Minibinder substitutions against an ImmA/IrrE family metallo-endopeptidase

The target was an ImmA/IrrE family metallo-endopeptidase from Exiguobacterium.

Target sequence: MTQSQYKTKPLSRRDIRTLAFVLRRVFGQGNNMHLDILDALESGMVRIFGDDFEYEVVEEHEMSDYAMYLPDYKKIVIREDVYEKALAGNPRHRFTLAHEIGHAILHNDVKKLARVDGKLPIIKAYEDPEWQANEFAGELLAPEHLIAGLTIEQIVEQCGVSREVAVRRFNNIRR

Starting binder sequence: MKIEEILEKFEPKEAILYLQLLLANGRITKEEHREYTKKYYKEYPDTIIKIAEKLGGLDEEEIEELKKEVYQ

Folding the sequences together gives this model.
Amino acid sequence: MTQSQYKTKPLSRRDIRTLAFVLRRVFGQGNNMHLDILDALESGMVRIFGDDFEYEVVEEHEMSDYAMYLPDYKKIVIREDVYEKALAGNPRHRFTLAHEIGHAILHNDVKKLARVDGKLPIIKAYEDPEWQANEFAGELLAPEHLIAGLTIEQIVEQCGVSREVAVRRFNNIRR
Amino acid sequence: MKIEEILEKFEPKEAILYLQLLLANGRITKEEHREYTKKYYKEYPDTIIKIAEKLGGLDEEEIEELKKEVYQ
């Protein structure tokens, strides 16, 4: 249960896992342990959007967020330091870009929720665009079929994710 | 890479999901989506409807029309 300004169609973790599996294959990277997230942005996203998708890198002072998806423009805007650190392999910023790809794929037509008694409404996690984008990023970078049987340390190293993400992924697939 | 080449690499349920993503994100028209999806109507009607309901690209009236087509 979480407060949210926006609500989207419900998606389970299993739905998101299947989606991420398909998208990795669309990106031509279904079996890459260390996903090339910038190639996914540069070459992969056009296979979903065609020529309508773009991304833009902006200077650090132009934006306080690390990155954002603008659905009206079909555009991901990325802060320059985030872009360069993701290119250098930084796990947090690789996750940031994967998270925004999740928004680009899933959240082009979300429902804005009205406040009730001055408060944002409470919704289920599986209807929350931010939860969905986080789950998608984890499934995209550290997919079940590649990480089964790996230790947390191997997930960190081979998938290029933070320890926090690797612990979460390790626990999610053990059920 | 062309849509058809990508589709050839997918199992039917994966292809249905990919086609719905293309529709929901404006890469293909509703007519193109129907053309690509027709071959799955007989064996995968439930999958087509469930995915359309989950991913968008068709409104409720359009989903009801699709149900009439895939279940008949």

All structures and binding outcomes here were predicted by computation, with no measurements behind them.

Mutant 1. I51W, in binder helix 4, gave stronger predicted binding than the starting design. Ile51 had made no lasting contact with the target, whereas Trp51 lay against target Asp15, Thr18 and Leu19. The broad indole probably reached a helical surface that isoleucine could not. Nearby, binder Lys50 gained a salt bridge to target Asp15, and binder Leu55 met target Leu19. This mutant became the working design.

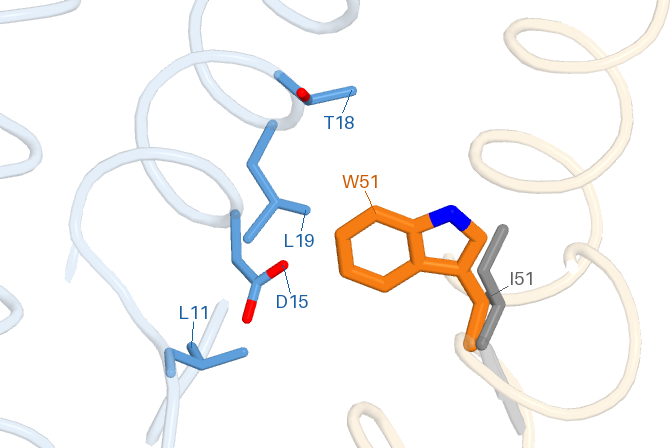
I51W beside target Leu11, Asp15, Thr18 and Leu19, with the old side chain gray, the new one orange and target residues blue. In every panel, a dashed line is a polar contact in that particular model; the description keeps to bonds found in a majority of the models.

Mutant 2. With N25H, in binder helix 2, predicted binding was much weaker. Asn25 had rested against target Ile48 and Phe49 and hydrogen-bonded to target Asn108. His25 instead sat by target Lys9, Leu11 and Leu106, and binder Leu17, Tyr18 and Trp51 also lost contacts. The ring may have fitted poorly where the compact amide had been, shifting the binder.

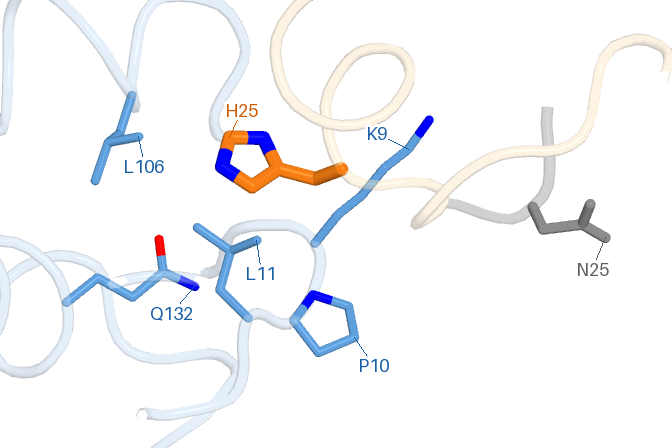
N25H with target Lys9, Pro10, Leu11, Leu106 and Gln132, the old binder superimposed on the new pose.

Mutant 3. K54Q, in helix 4, weakened predicted binding. Lys54 had formed a salt bridge with target Asp15, hydrogen-bonded to the backbone of target Pro10 and touched target Leu11. Of these partners, Gln54 kept only Leu11. A shorter, neutral side chain cannot form that ion pair, which suggested that positive charge was useful here. Lys54 stayed.

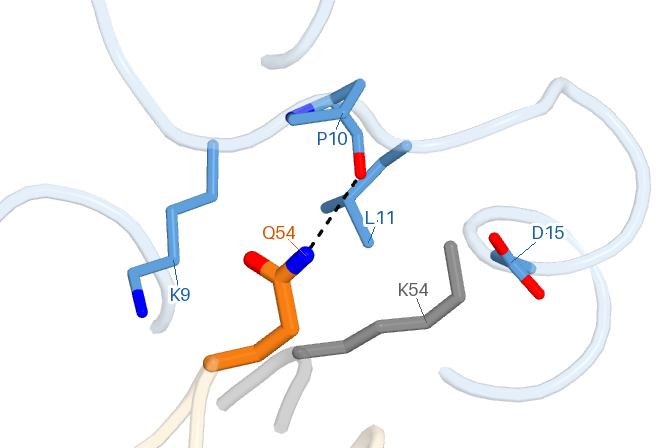
K54Q with target Lys9, Pro10, Leu11 and Asp15.

Mutant 4. I6V in helix 1 and E14Y in helix 2 together left predicted binding essentially unchanged. Ile6 had leaned on target Arg47, while Val6 only grazed target Val26. Tyr14 gave up the glutamate's salt bridge to target Arg25, kept target Val22 and added target Thr18 and Phe21. Aromatic packing may have offset the losses, but neither substitution was tested alone, and neither was kept.

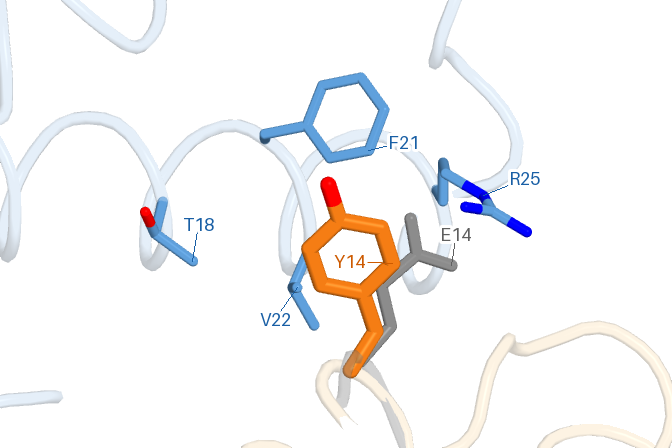
E14Y with target Thr18, Phe21, Val22 and Arg25.

Mutant 5. Predicted binding became far weaker with W51H. His51 maintained none of the tryptophan's packing against target Asp15, Thr18 and Leu19. Binder Lys54 also lost its hydrogen bond to target Pro10, and binder Leu55 left target Leu19. The smaller, more polar ring apparently could not cover this surface, so the working design retained Trp51.

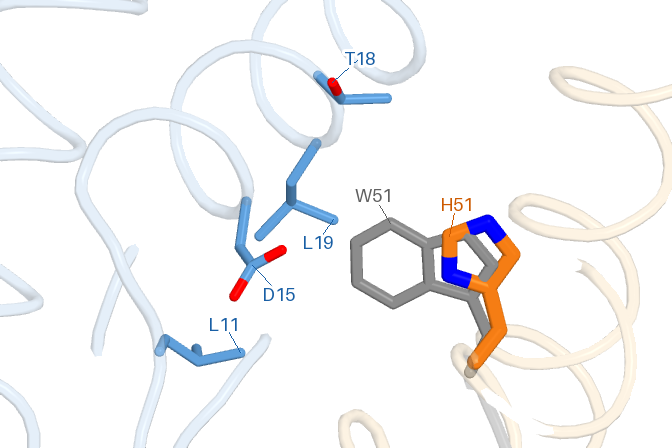
W51H with target Leu11, Asp15, Thr18 and Leu19.

Mutant 6. L21E, in helix 2, made predicted binding much weaker. Leu21 had nestled against target Leu19 and Leu23. The mutant could not be placed reliably on the target, so the contacts of Glu21 were unknown. The cost of burying a carboxylate among leucines was a plausible cause, and the substitution was dropped.

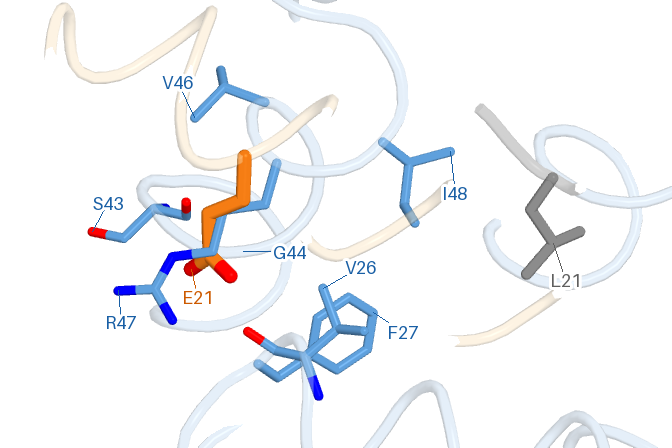
L21E, with the mutant superimposed on the earlier design's pose, beside target Val26, Phe27, Ser43, Gly44, Val46, Arg47 and Ile48.

Mutant 7. L17V in helix 2, combined with G56P in the loop after helix 4, strengthened predicted binding. Val17 kept target Val22 but gave up the leucine's contacts with target Thr18 and Leu19. Pro56 brushed target Lys9, as glycine had, and also target Asp109. Binder Glu53 and Leu55 gained backbone hydrogen bonds to target Lys9, while binder Lys54 lost its bond to target Pro10. Proline may have steadied the loop, although the effects of the two substitutions could not be separated. Both entered the working design.

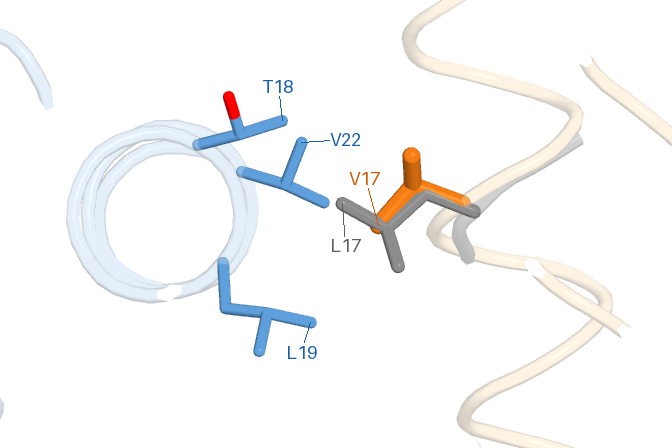
L17V with target Thr18, Leu19 and Val22.

Mutant 8. For L21K, predicted binding was far weaker than for the updated working design. Lys21 left target Leu19 for target Ile48 and Ile105, hydrogen-bonding to the latter's backbone. Binder Asn25 lost its hydrogen bond to target Asn108, and binder Arg27 parted from target Phe49. Taken with L21E, this suggested that these nonpolar surroundings tolerated neither charge. Leu21 remained.

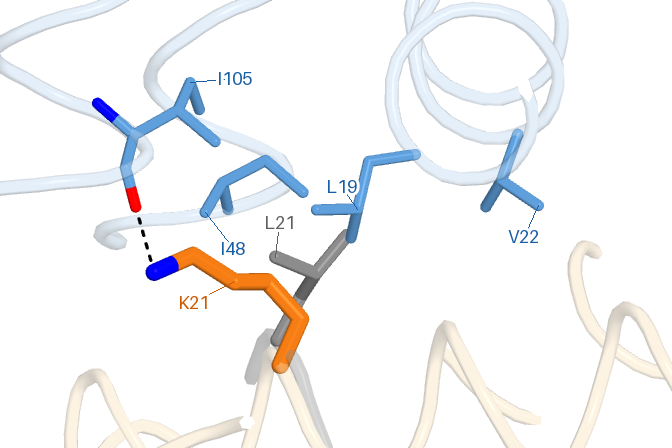
L21K with target Leu19, Val22, Ile48 and Ile105.

Mutant 9. W51S led to much weaker predicted binding. No trustworthy arrangement of the complex emerged, leaving no new contacts to interpret. A small, polar serine presumably could not replace the indole's coverage of target Asp15, Thr18 and Leu19. The mutant was set aside.

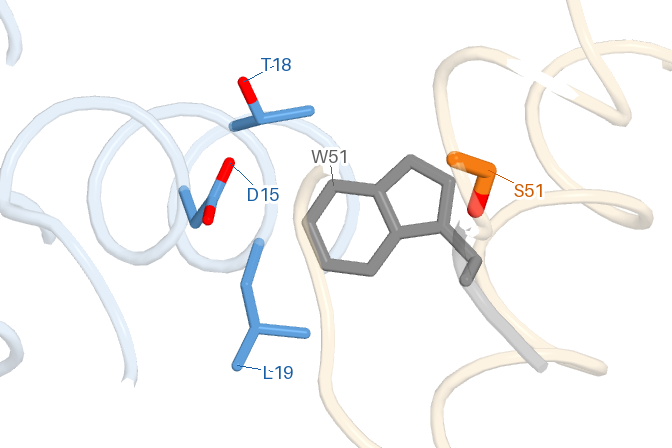
W51S with target Asp15, Thr18 and Leu19.

Mutant 10. Predicted binding was weaker with L22W, in helix 2. Trp22 preserved the leucine's contact with target Ile48 and added a hydrogen bond to the backbone of target Arg47. Binder Arg27 gained bonds to the target backbone at Val46 and Arg47, while binder Phe10 lost target Val22. These changes, mostly gains, did not readily explain the result. Leu22 was kept.

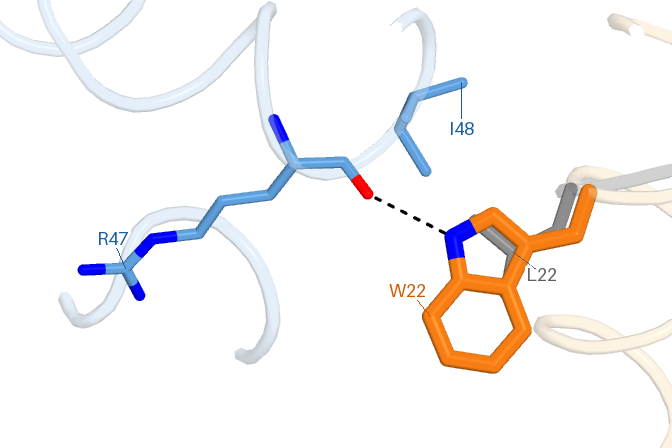
L22W with target Arg47 and Ile48.

Mutant 11. L55F, in the loop after helix 4, weakened predicted binding. Leu55 had touched target Leu19 and made a backbone hydrogen bond to target Lys9, whereas Phe55 lay against target Ile105 and Leu106. Helix 2 gained some packing, but binder Glu14 lost its salt bridge to target Arg25 and binder Leu22 left target Ile48. The bulkier ring seemed to disturb how the binder sat, and it was not adopted.

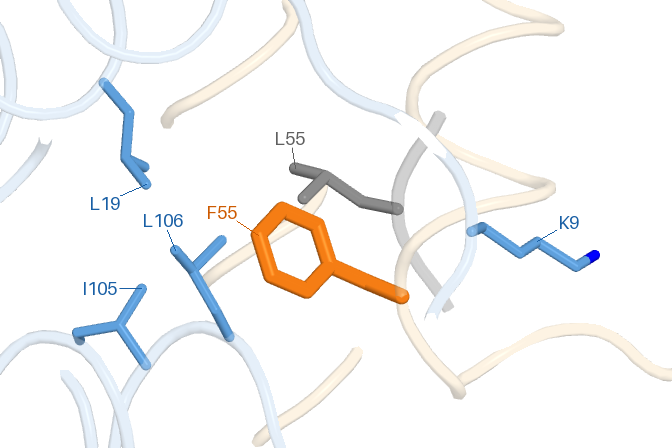
L55F with target Lys9, Leu19, Ile105 and Leu106.

Mutant 12. With R27I, in the loop after helix 2, predicted binding was weaker. Ile27 contacted target Ile48 and Phe49 just as arginine had, so its own partners offered no explanation. The effect may have been indirect: target Ile48 exchanged binder Leu22 for Leu21, and binder Asn25 lost its hydrogen bond to target Asn108. Arg27 stayed.

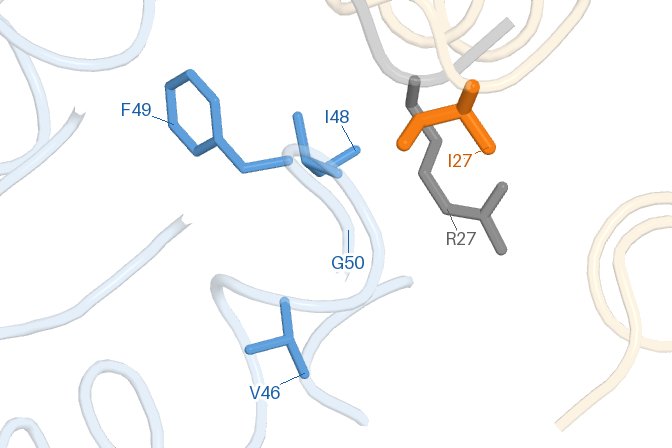
R27I with target Val46, Ile48, Phe49 and Gly50.

Mutant 13. Y18A, in helix 2, made no appreciable difference to predicted binding. Tyr18 had lain against target Val26 and Ile48, while Ala18 only skimmed target Val22 and Val26. Binder Phe10 also lost target Val22. The tyrosine ring apparently contributed less than its contacts implied, but without a gain the substitution was not carried forward.

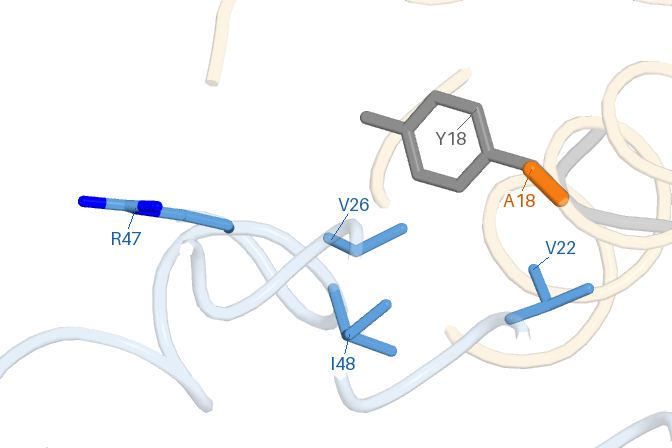
Y18A with target Val22, Val26, Arg47 and Ile48.

Mutant 14. F10L, in the loop between helices 1 and 2, gave stronger predicted binding. Phe10 had covered target Val22, Arg25 and Val26, whereas Leu10 made only glancing contact with the latter two. Binder Ile6 now reached target Val26. The smaller side chain may have let helix 1 settle closer, though the contacts explained the gain only in part. Leu10 joined the working design.

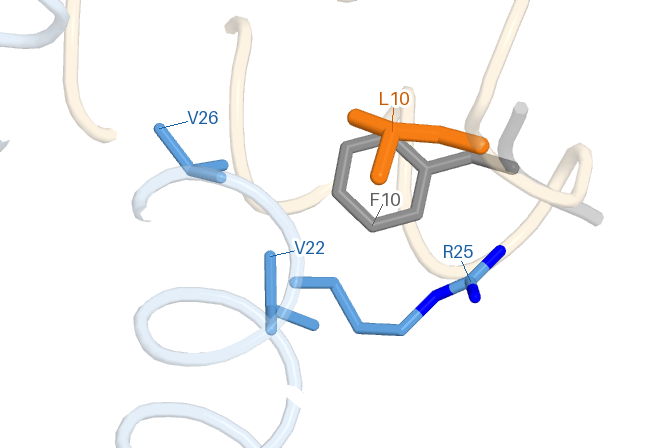
F10L with target Val22, Arg25 and Val26.

Mutant 15. W51I, which restored the starting residue, weakened predicted binding. Ile51 again found no stable partner, so the packing against target Asp15, Thr18 and Leu19 disappeared, along with the salt bridge from binder Lys50 to target Asp15. This mirrored the first mutant and suggested that the indole's reach still mattered after the other substitutions. Trp51 was retained.

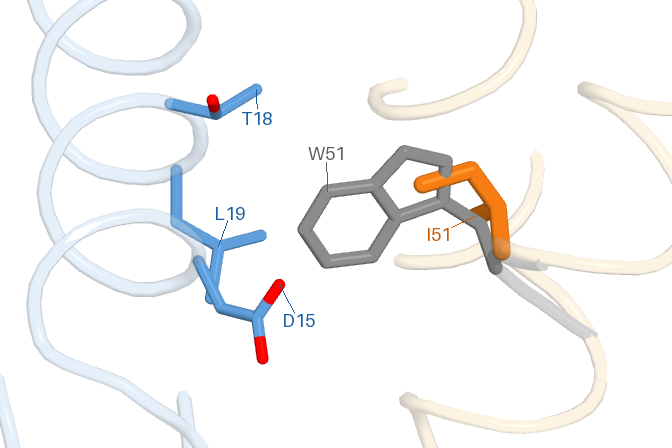
W51I with target Asp15, Thr18 and Leu19.

Mutant 16. K9T in helix 1, paired with W51V, produced weaker predicted binding. Binder Thr9 kept the lysine's backbone hydrogen bond to target Arg25, but Val51 held none of the tryptophan's contacts. Binder Lys50 lost its salt bridge to target Asp15, and binder Asn25 its bond to the backbone of target Ile105. The other mutants at position 51 made W51V the likelier cause, although a contribution from K9T could not be excluded. Neither was kept.

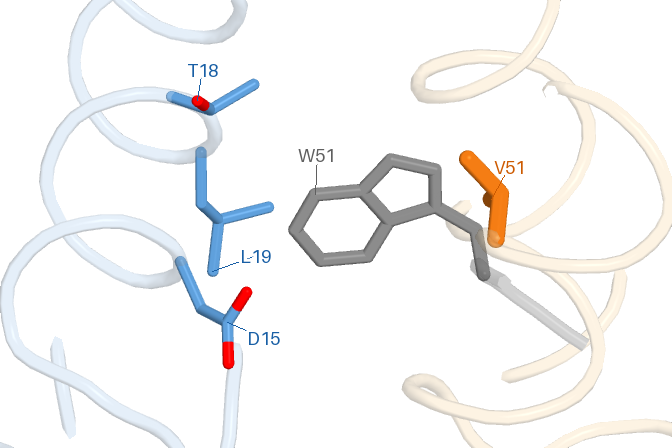
W51V with target Asp15, Thr18 and Leu19.

The best design overall was mutant 14, carrying F10L, L17V, I51W and G56P. Its predicted binding was much stronger than that of the starting design, and its interface was modelled with confidence.

Final binder sequence: MKIEEILEKLEPKEAIVYLQLLLANGRITKEEHREYTKKYYKEYPDTIIKWAEKLPGLDEEEIEELKKEVYQ

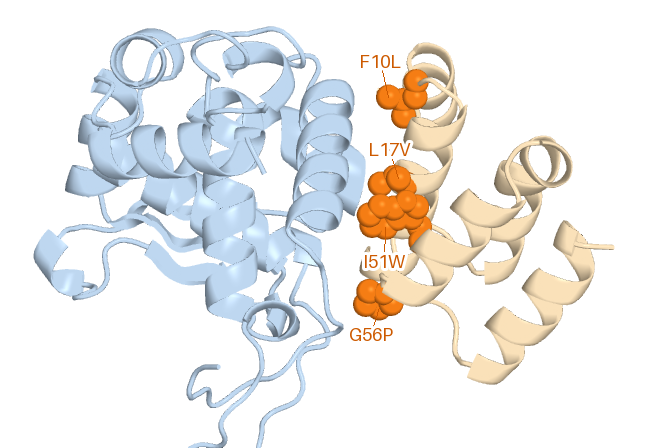
The whole final complex, with the target pale blue, the binder pale orange and side chains that differ from the start as orange spheres.

Against this target, the predictions favored nonpolar coverage of the helical surface around target Leu19. Binder position 51 did best with a large aromatic side chain, tryptophan, spanning target Asp15, Thr18 and Leu19, with leucines at binder positions 21 and 55 also meeting Leu19. Beside that patch, positive charge appeared to suit target Asp15, which paired with binder Lys50 and Lys54. Around target Ile48 and Phe49, the preferred binder residues were Leu22, Arg27 and the compact Asn25, which hydrogen-bonded to target Asn108 and the backbone of target Ile105.

The predictions also favored leucine over phenylalanine at binder position 10, and Val17 with Pro56 as a pair, while tolerating alanine at 18 and the combination of Val6 with Tyr14. They argued most strongly against either charge at 21, histidine at 25, and smaller polar residues at 51. Isoleucine at 27 or 51, glutamine at 54, and bulky aromatics at 22 or 55 were also disfavored, even where the substitution brought new contacts.